Biochemist: The target, a Streptomyces PucR family transcriptional regulator, presents helices where greasy side chains lie among charged and polar ones. How does a minibinder cover the former while accommodating the latter?

The target sequence is: GRLLAALPETRRVLATLAETRLTPLAAHDTAHGTDLLASLRAFLEHNGGWEAAAAALGVHRHTLRSRMERVRGVLGADLDSAHVRAELLMALSAWQEPGDLGSRD

The starting binder is: MSEEELKELARAMVDIFAEKYKGLVERYEKRYKKAKSGGFSKDERRRLVSSFNRENEEAFEESIEEAEKRVQ

Predicted complex (target, then binder):
């Protein structure tokens, strides 16, 4: 796609950002059988619209809020900071890049 | 590219995107509040969210290009 125009070094930096920022949350999800990563993605894609993000996930807004408090704790991240949310969105975009085939690109 | 250039690339990508993201969020919040008070349909909400995500994707790609230029 459009990331094919990016330098190979850029793609590696993005992959490193994703691993650095999101591995703690993914490890927590594996250990506890949760999917807080999906909850974080939905929250950020709906710009903190609790009702809309919760609806997309099929949960009540209070459940999503509880999950975001858990995410905040696991990542040590201030989700009220737009800069932090932007960094996490960037990381999430690259996190999906490693895909099923495990190929780089 | 040197280690120092890679670190600068990483920093620039995040900083540039964060500035664009802040602007998008402010605009989205204004539109969302206005639409909600005016009887916000499910379709209108869906379109607003889709527009926001599309603009974020565009801003992300622009940030990559701008960051690469700064390091070069």

Structural biologist: Every structure and effect here comes from a computed prediction of the interface, not from measurement. Each step modifies the best design so far.

Biochemist: Binder V49 touches target H46, and binder N53 hydrogen-bonds to the backbone of target E45. Is V49M with N53V tighter, looser or the same?

Structural biologist: Far looser, as predicted. Both keep their neighbours, but valine cannot make that hydrogen bond. This may explain the loss, though neither substitution is isolated.

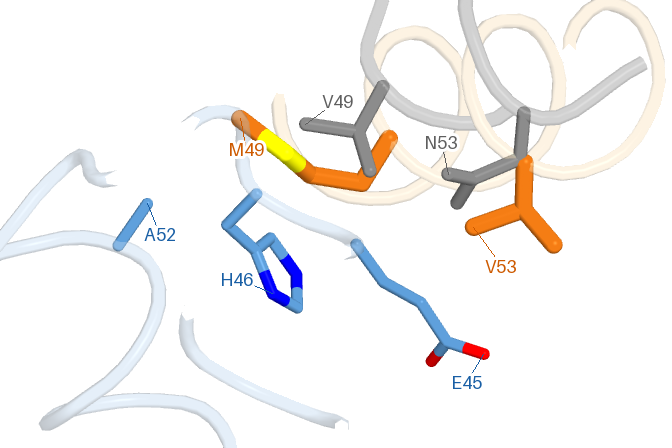
V49M and N53V near target E45, H46 and A52, with old side chains gray, new ones orange and target residues blue. Here and below, any dashes link polar atoms that lie close in one sampled model; the text counts only contacts that most of the models share.

Biochemist: Binder L9 rests on target T10, while binder R45 has no steady partner. What do L9I and R45Q do to the interaction?

Structural biologist: They are predicted to loosen it. I9 only grazes target T10, and Q45 target A52. Isoleucine's earlier branching may fit less well.

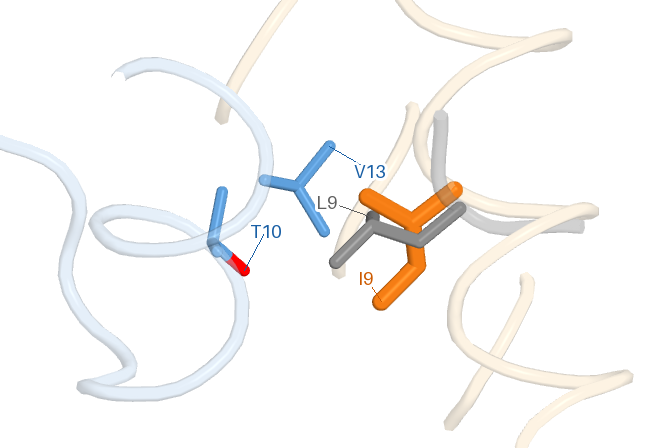
L9I beside target T10 and V13.

Biochemist: Binder N53 bonds to target E45, and binder E61 brushes target R2. How do N53L and E61P affect the bound state?

Structural biologist: It is greatly destabilised in the prediction, which finds no reliable arrangement. Proline could disrupt the binder's second helix, and leucine's side chain cannot hydrogen-bond.

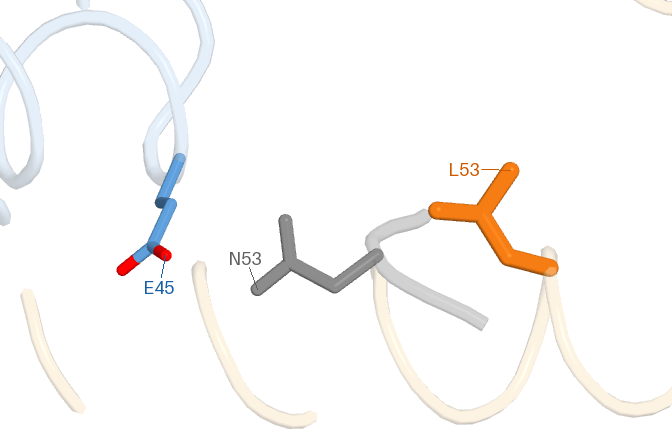
N53L near target E45, with the variant laid onto the earlier design's pose.

Biochemist: E61Y alone replaces that glutamate near target R2. Would a colleague be right to expect a change in binding?

Structural biologist: No, predicted binding is comparable. Tyrosine lies against target R2 and L3, and binder E58 gains a salt bridge to R2, but these additions apparently bring little.

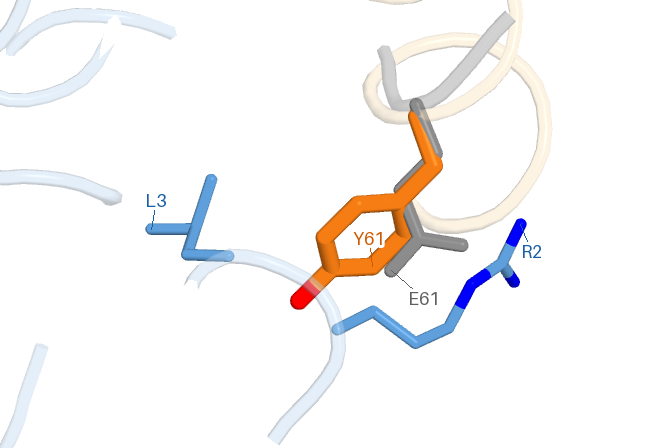
E61Y with target R2 and L3.

Biochemist: Binder E68 hydrogen-bonds to the target's T10 and L7 backbone. After E68D, does it bind more or less avidly?

Structural biologist: Less avidly, the model suggests. Aspartate keeps the charge but has no steady contact, probably because it is one carbon too short.

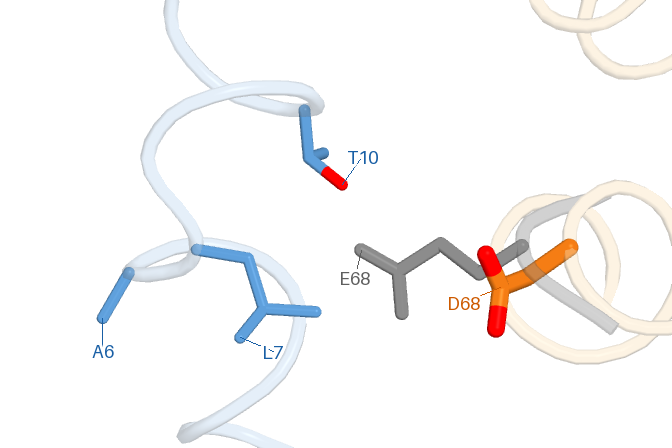
E68D beside target A6, L7 and T10.

Biochemist: In the binder's first helix, Y21 contacts target A82, R85, A86 and L89, hydrogen-bonding to R85. Is Y21Q favourable or unfavourable?

Structural biologist: Strongly unfavourable for predicted binding. Glutamine merely skims A86 and L89, and presumably cannot replace the ring's broad nonpolar face.

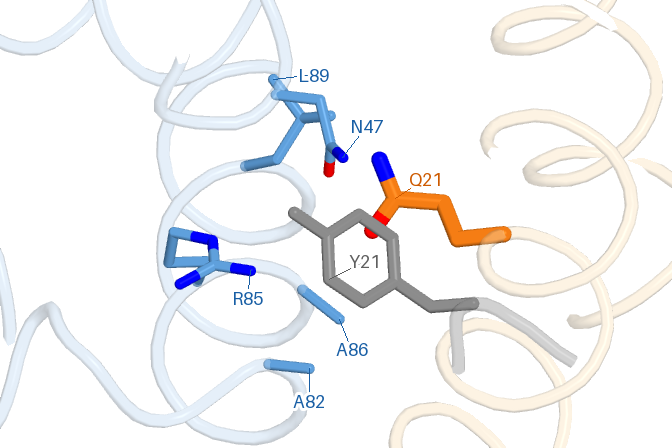
Y21Q among target A82, R85, A86 and L89.

Biochemist: Y21K with F60A changes that tyrosine and binder F60, which meets target L3, L14, M90 and S93. Your verdict?

Structural biologist: Far looser in the model. K21 retains only target A86, and A60 scarcely reaches M90. Removing both rings probably leaves hydrophobic surface uncovered, though their shares cannot be separated.

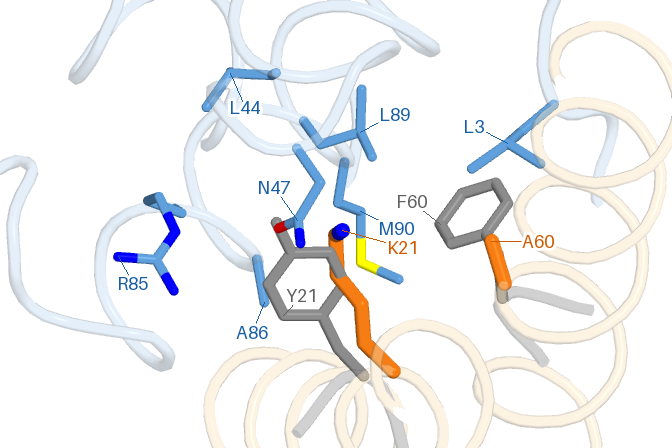
Y21K and F60A with target L3, R85, A86, L89 and M90.

Biochemist: Binder V49 touches target H46, and binder N56 grazes target L89. What do V49A and N56D do?

Structural biologist: They loosen the predicted interaction. A49 hardly meets H46, D56 still grazes L89, and binder Y21 and N53 lose their hydrogen bonds. Either reduced packing or charge beside leucine could be responsible.

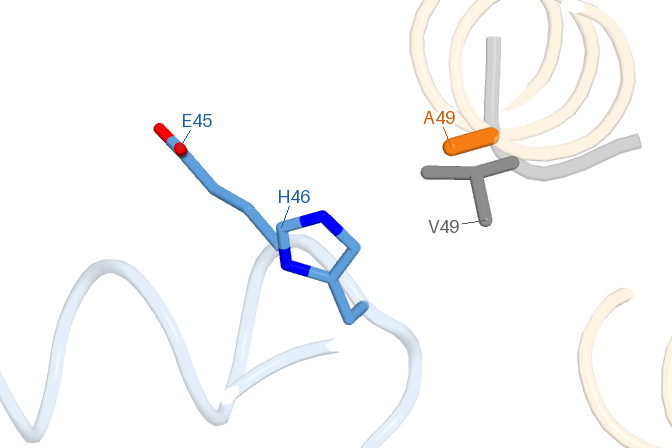
V49A near target E45 and H46.

Biochemist: Returning to binder E61, at the fringe of target R2, how would you characterise E61W?

Structural biologist: The modelled bound state is about as stable. Tryptophan just brushes target L3, so its bulk seems to go unused.

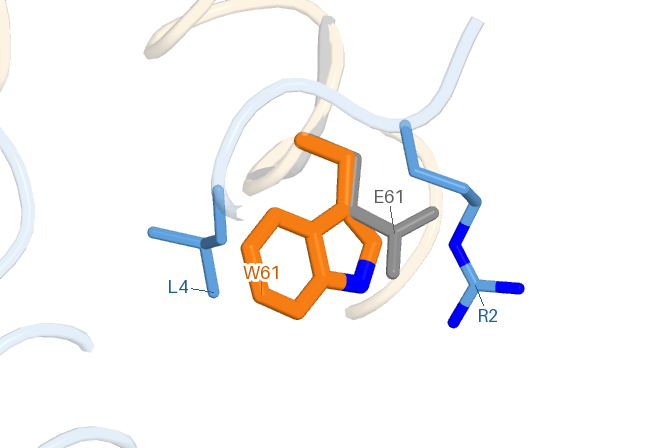
E61W with target R2 and L4.

Biochemist: Binder V25, in the first helix, sits against target N47. Would a colleague be right to expect a change with V25A?

Structural biologist: Yes, it is predicted to bind more strongly, and becomes the best design so far. The backbone of A25 hydrogen-bonds to N47, and binder F52 gains contact with target E45. A smaller side chain may let N47 reach the backbone.

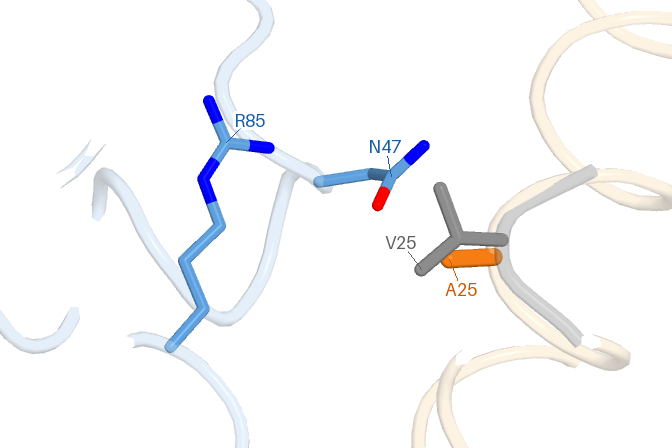
V25A beside target N47 and R85.

Biochemist: With A25 carried forward, binder E29 lightly touches target N47. Is binding more or less avid after E29A?

Structural biologist: Apparently neither; predicted binding holds. Alanine touches N47 just as lightly, suggesting that the carboxylate contributes little.

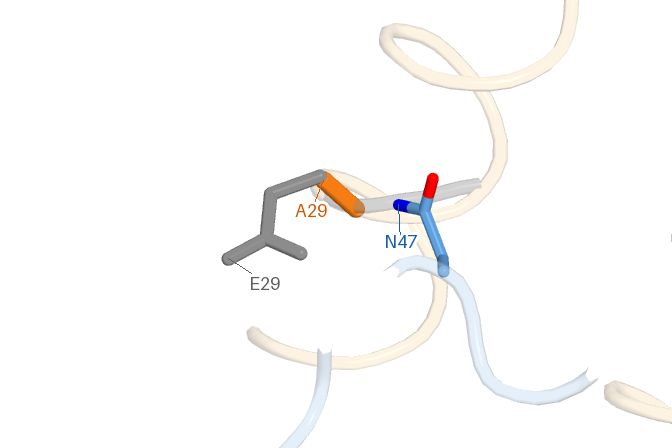
E29A near target N47.

Biochemist: Binder Y32 skims target A52, and binder I64 rests on target L14. Are Y32I and I64F together favourable or unfavourable?

Structural biologist: Unfavourable, by prediction. I32 has no steady partner, while F64 spreads over target L3, T10, L14 and M90. Binder F60 loses L14, so the new ring may displace neighbours, but removing Y32 could also matter.

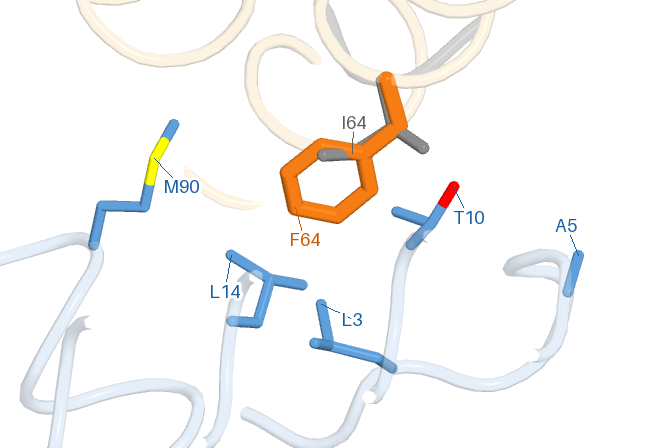
I64F among target L3, T10, L14 and M90.

Biochemist: Binder F52 covers target E45 and N47, while binder E68 touches target L7 and bonds to T10. Your verdict on F52L with E68V?

Structural biologist: Looser, as computed. L52 makes only glancing contact with target E45 and H46, and V68 with L7 and T10. Both smaller residues seem to fall short.

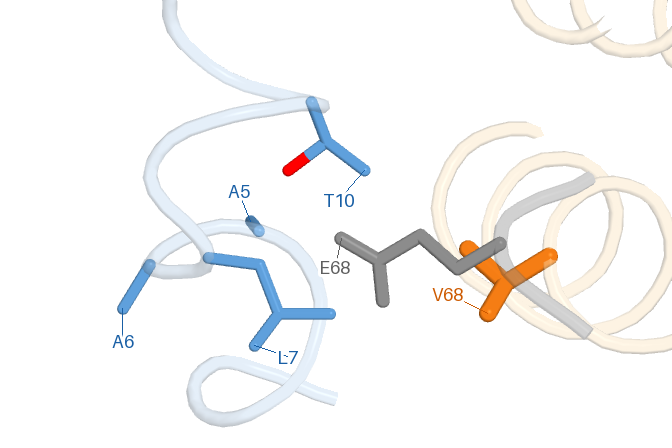
E68V beside target A6, L7 and T10.

Biochemist: Binder Y21 still lies against target A82, R85, A86 and L89. What does Y21F do?

Structural biologist: Nothing notable; the predicted interaction holds. Phenylalanine keeps the same partners. Considered alongside glutamine, this suggests that the ring matters and the hydroxyl is dispensable.

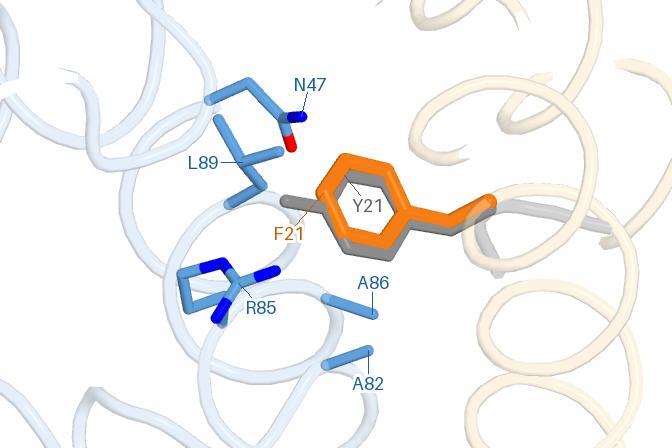
Y21F among target A82, R85, A86 and L89.

Biochemist: Binder N56 now rests against target L89. How does N56D alone affect the bound state?

Structural biologist: The modelled complex is greatly destabilised. Contact with L89 fades, and binder N53 loses its bond to the backbone of target E45. Since the shape hardly changes, the likely cost is placing a charge against a hydrophobic surface.

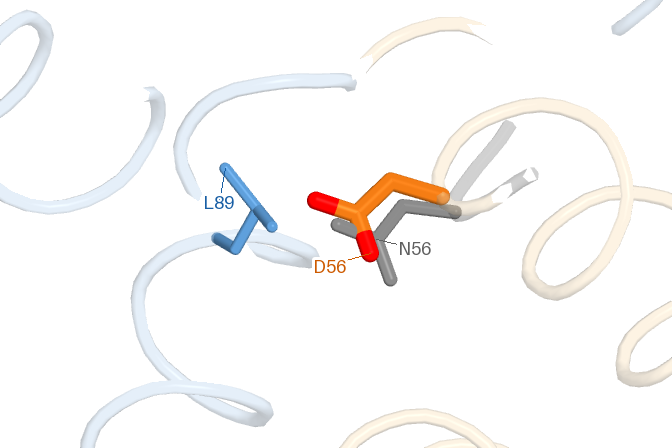
N56D beside target L89.

Biochemist: Binder V49 contacts target H46. Would a colleague be right to expect a change with V49W?

Structural biologist: No, computed binding is comparable. Tryptophan also reaches target N47 and A52, but binder Y28 loses N47, so one contact may simply replace another.

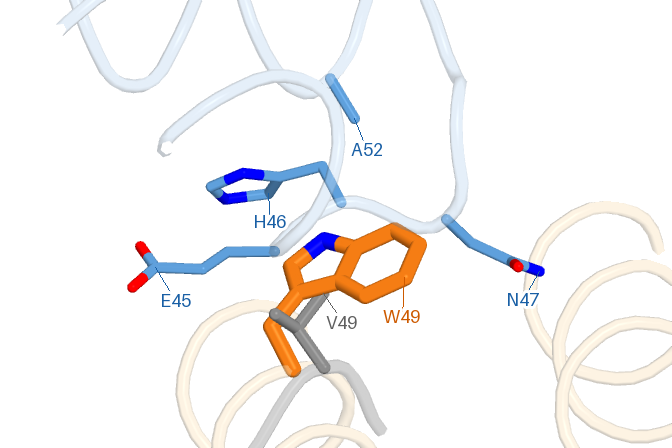
V49W with target E45, H46, N47 and A52.

Biochemist: Binder M1, in the terminal loop, touches target E9 and bonds to it through the backbone. Is M1F more or less avid?

Structural biologist: Neither, in the prediction. Phenylalanine lies against target L7 and E9 without the hydrogen bond, perhaps an even trade.

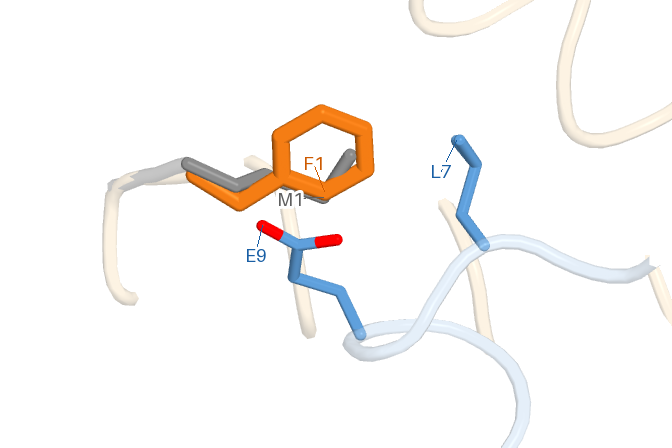
M1F near target L7 and E9.

Biochemist: In the binder's second helix, E57 has no steady partner, and F60 meets target L14, M90 and S93. Is E57L with F60I favourable or unfavourable?

Structural biologist: Favourable for predicted binding, and both are kept. L57 has no steady partner either, I60 retains only M90, and binder M13 picks up contact with M90. These contacts do not readily explain the gain, and neither substitution can be credited alone.

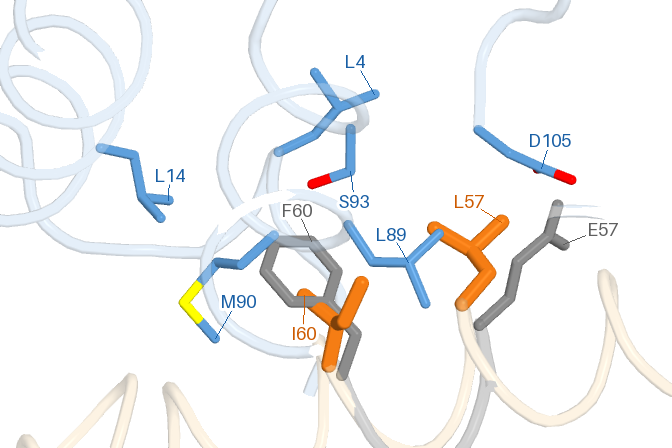
F60I and E57L with target L14, L89, M90 and S93.

Biochemist: On that background, binder E68 bonds to the target's T10 and L7 backbone. Your verdict on E68F?

Structural biologist: About the same predicted binding. The ring settles against target L4 and L7, so nonpolar packing may compensate for the lost hydrogen bonds. E68 stays.

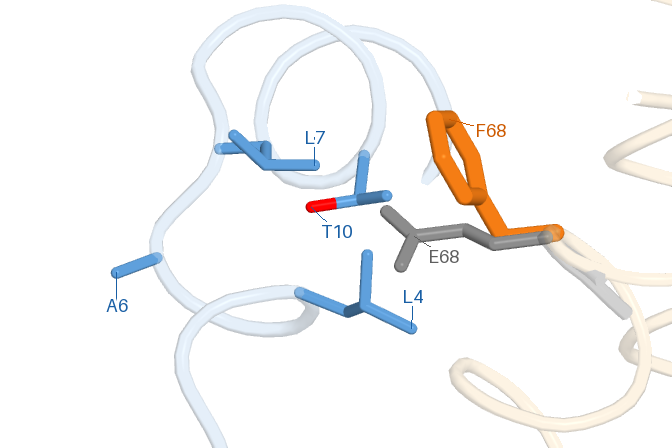
E68F beside target L4, A6, L7 and T10.

Biochemist: Which design is best overall?

Structural biologist: The one carrying V25A, E57L and F60I. It is predicted to bind far better than the start, with a confidently modelled interface.

Its sequence is: MSEEELKELARAMVDIFAEKYKGLAERYEKRYKKAKSGGFSKDERRRLVSSFNRENLEAIEESIEEAEKRVQ

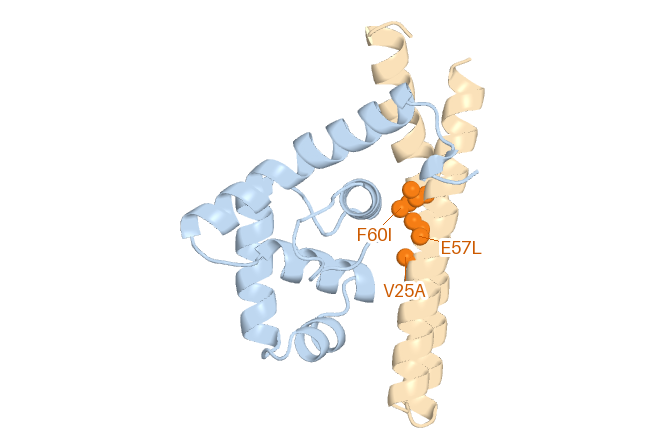
The final complex, with the target pale blue, the binder pale orange and the V25A, E57L and F60I side chains as orange spheres.

Biochemist: So what does this target want from a binder?

Structural biologist: The predictions favour a nonpolar centre, with binder M13, F17, I60 and I64 covering target V13, L14, A86, L89 and M90, although M13 and F17 are never varied. Binder position 21 wants an aromatic ring, either tyrosine or phenylalanine. Isoleucine at 60 is supported only together with leucine at 57.

Around that centre, they favour a small residue at binder position 25, whose backbone can meet target N47, and neutral asparagine at 56. Position 68 needs reach, from glutamate's hydrogen bonds or phenylalanine's packing. Keeping binder L9, F52 and N53 and avoiding proline in the second helix look prudent, though that evidence comes from paired substitutions. Larger aromatics at binder positions 1, 49 and 61 bring no clear predicted benefit. The clearest things to avoid are losing the ring at 21, shortening E68 to aspartate, and placing aspartate at 56 beside target L89.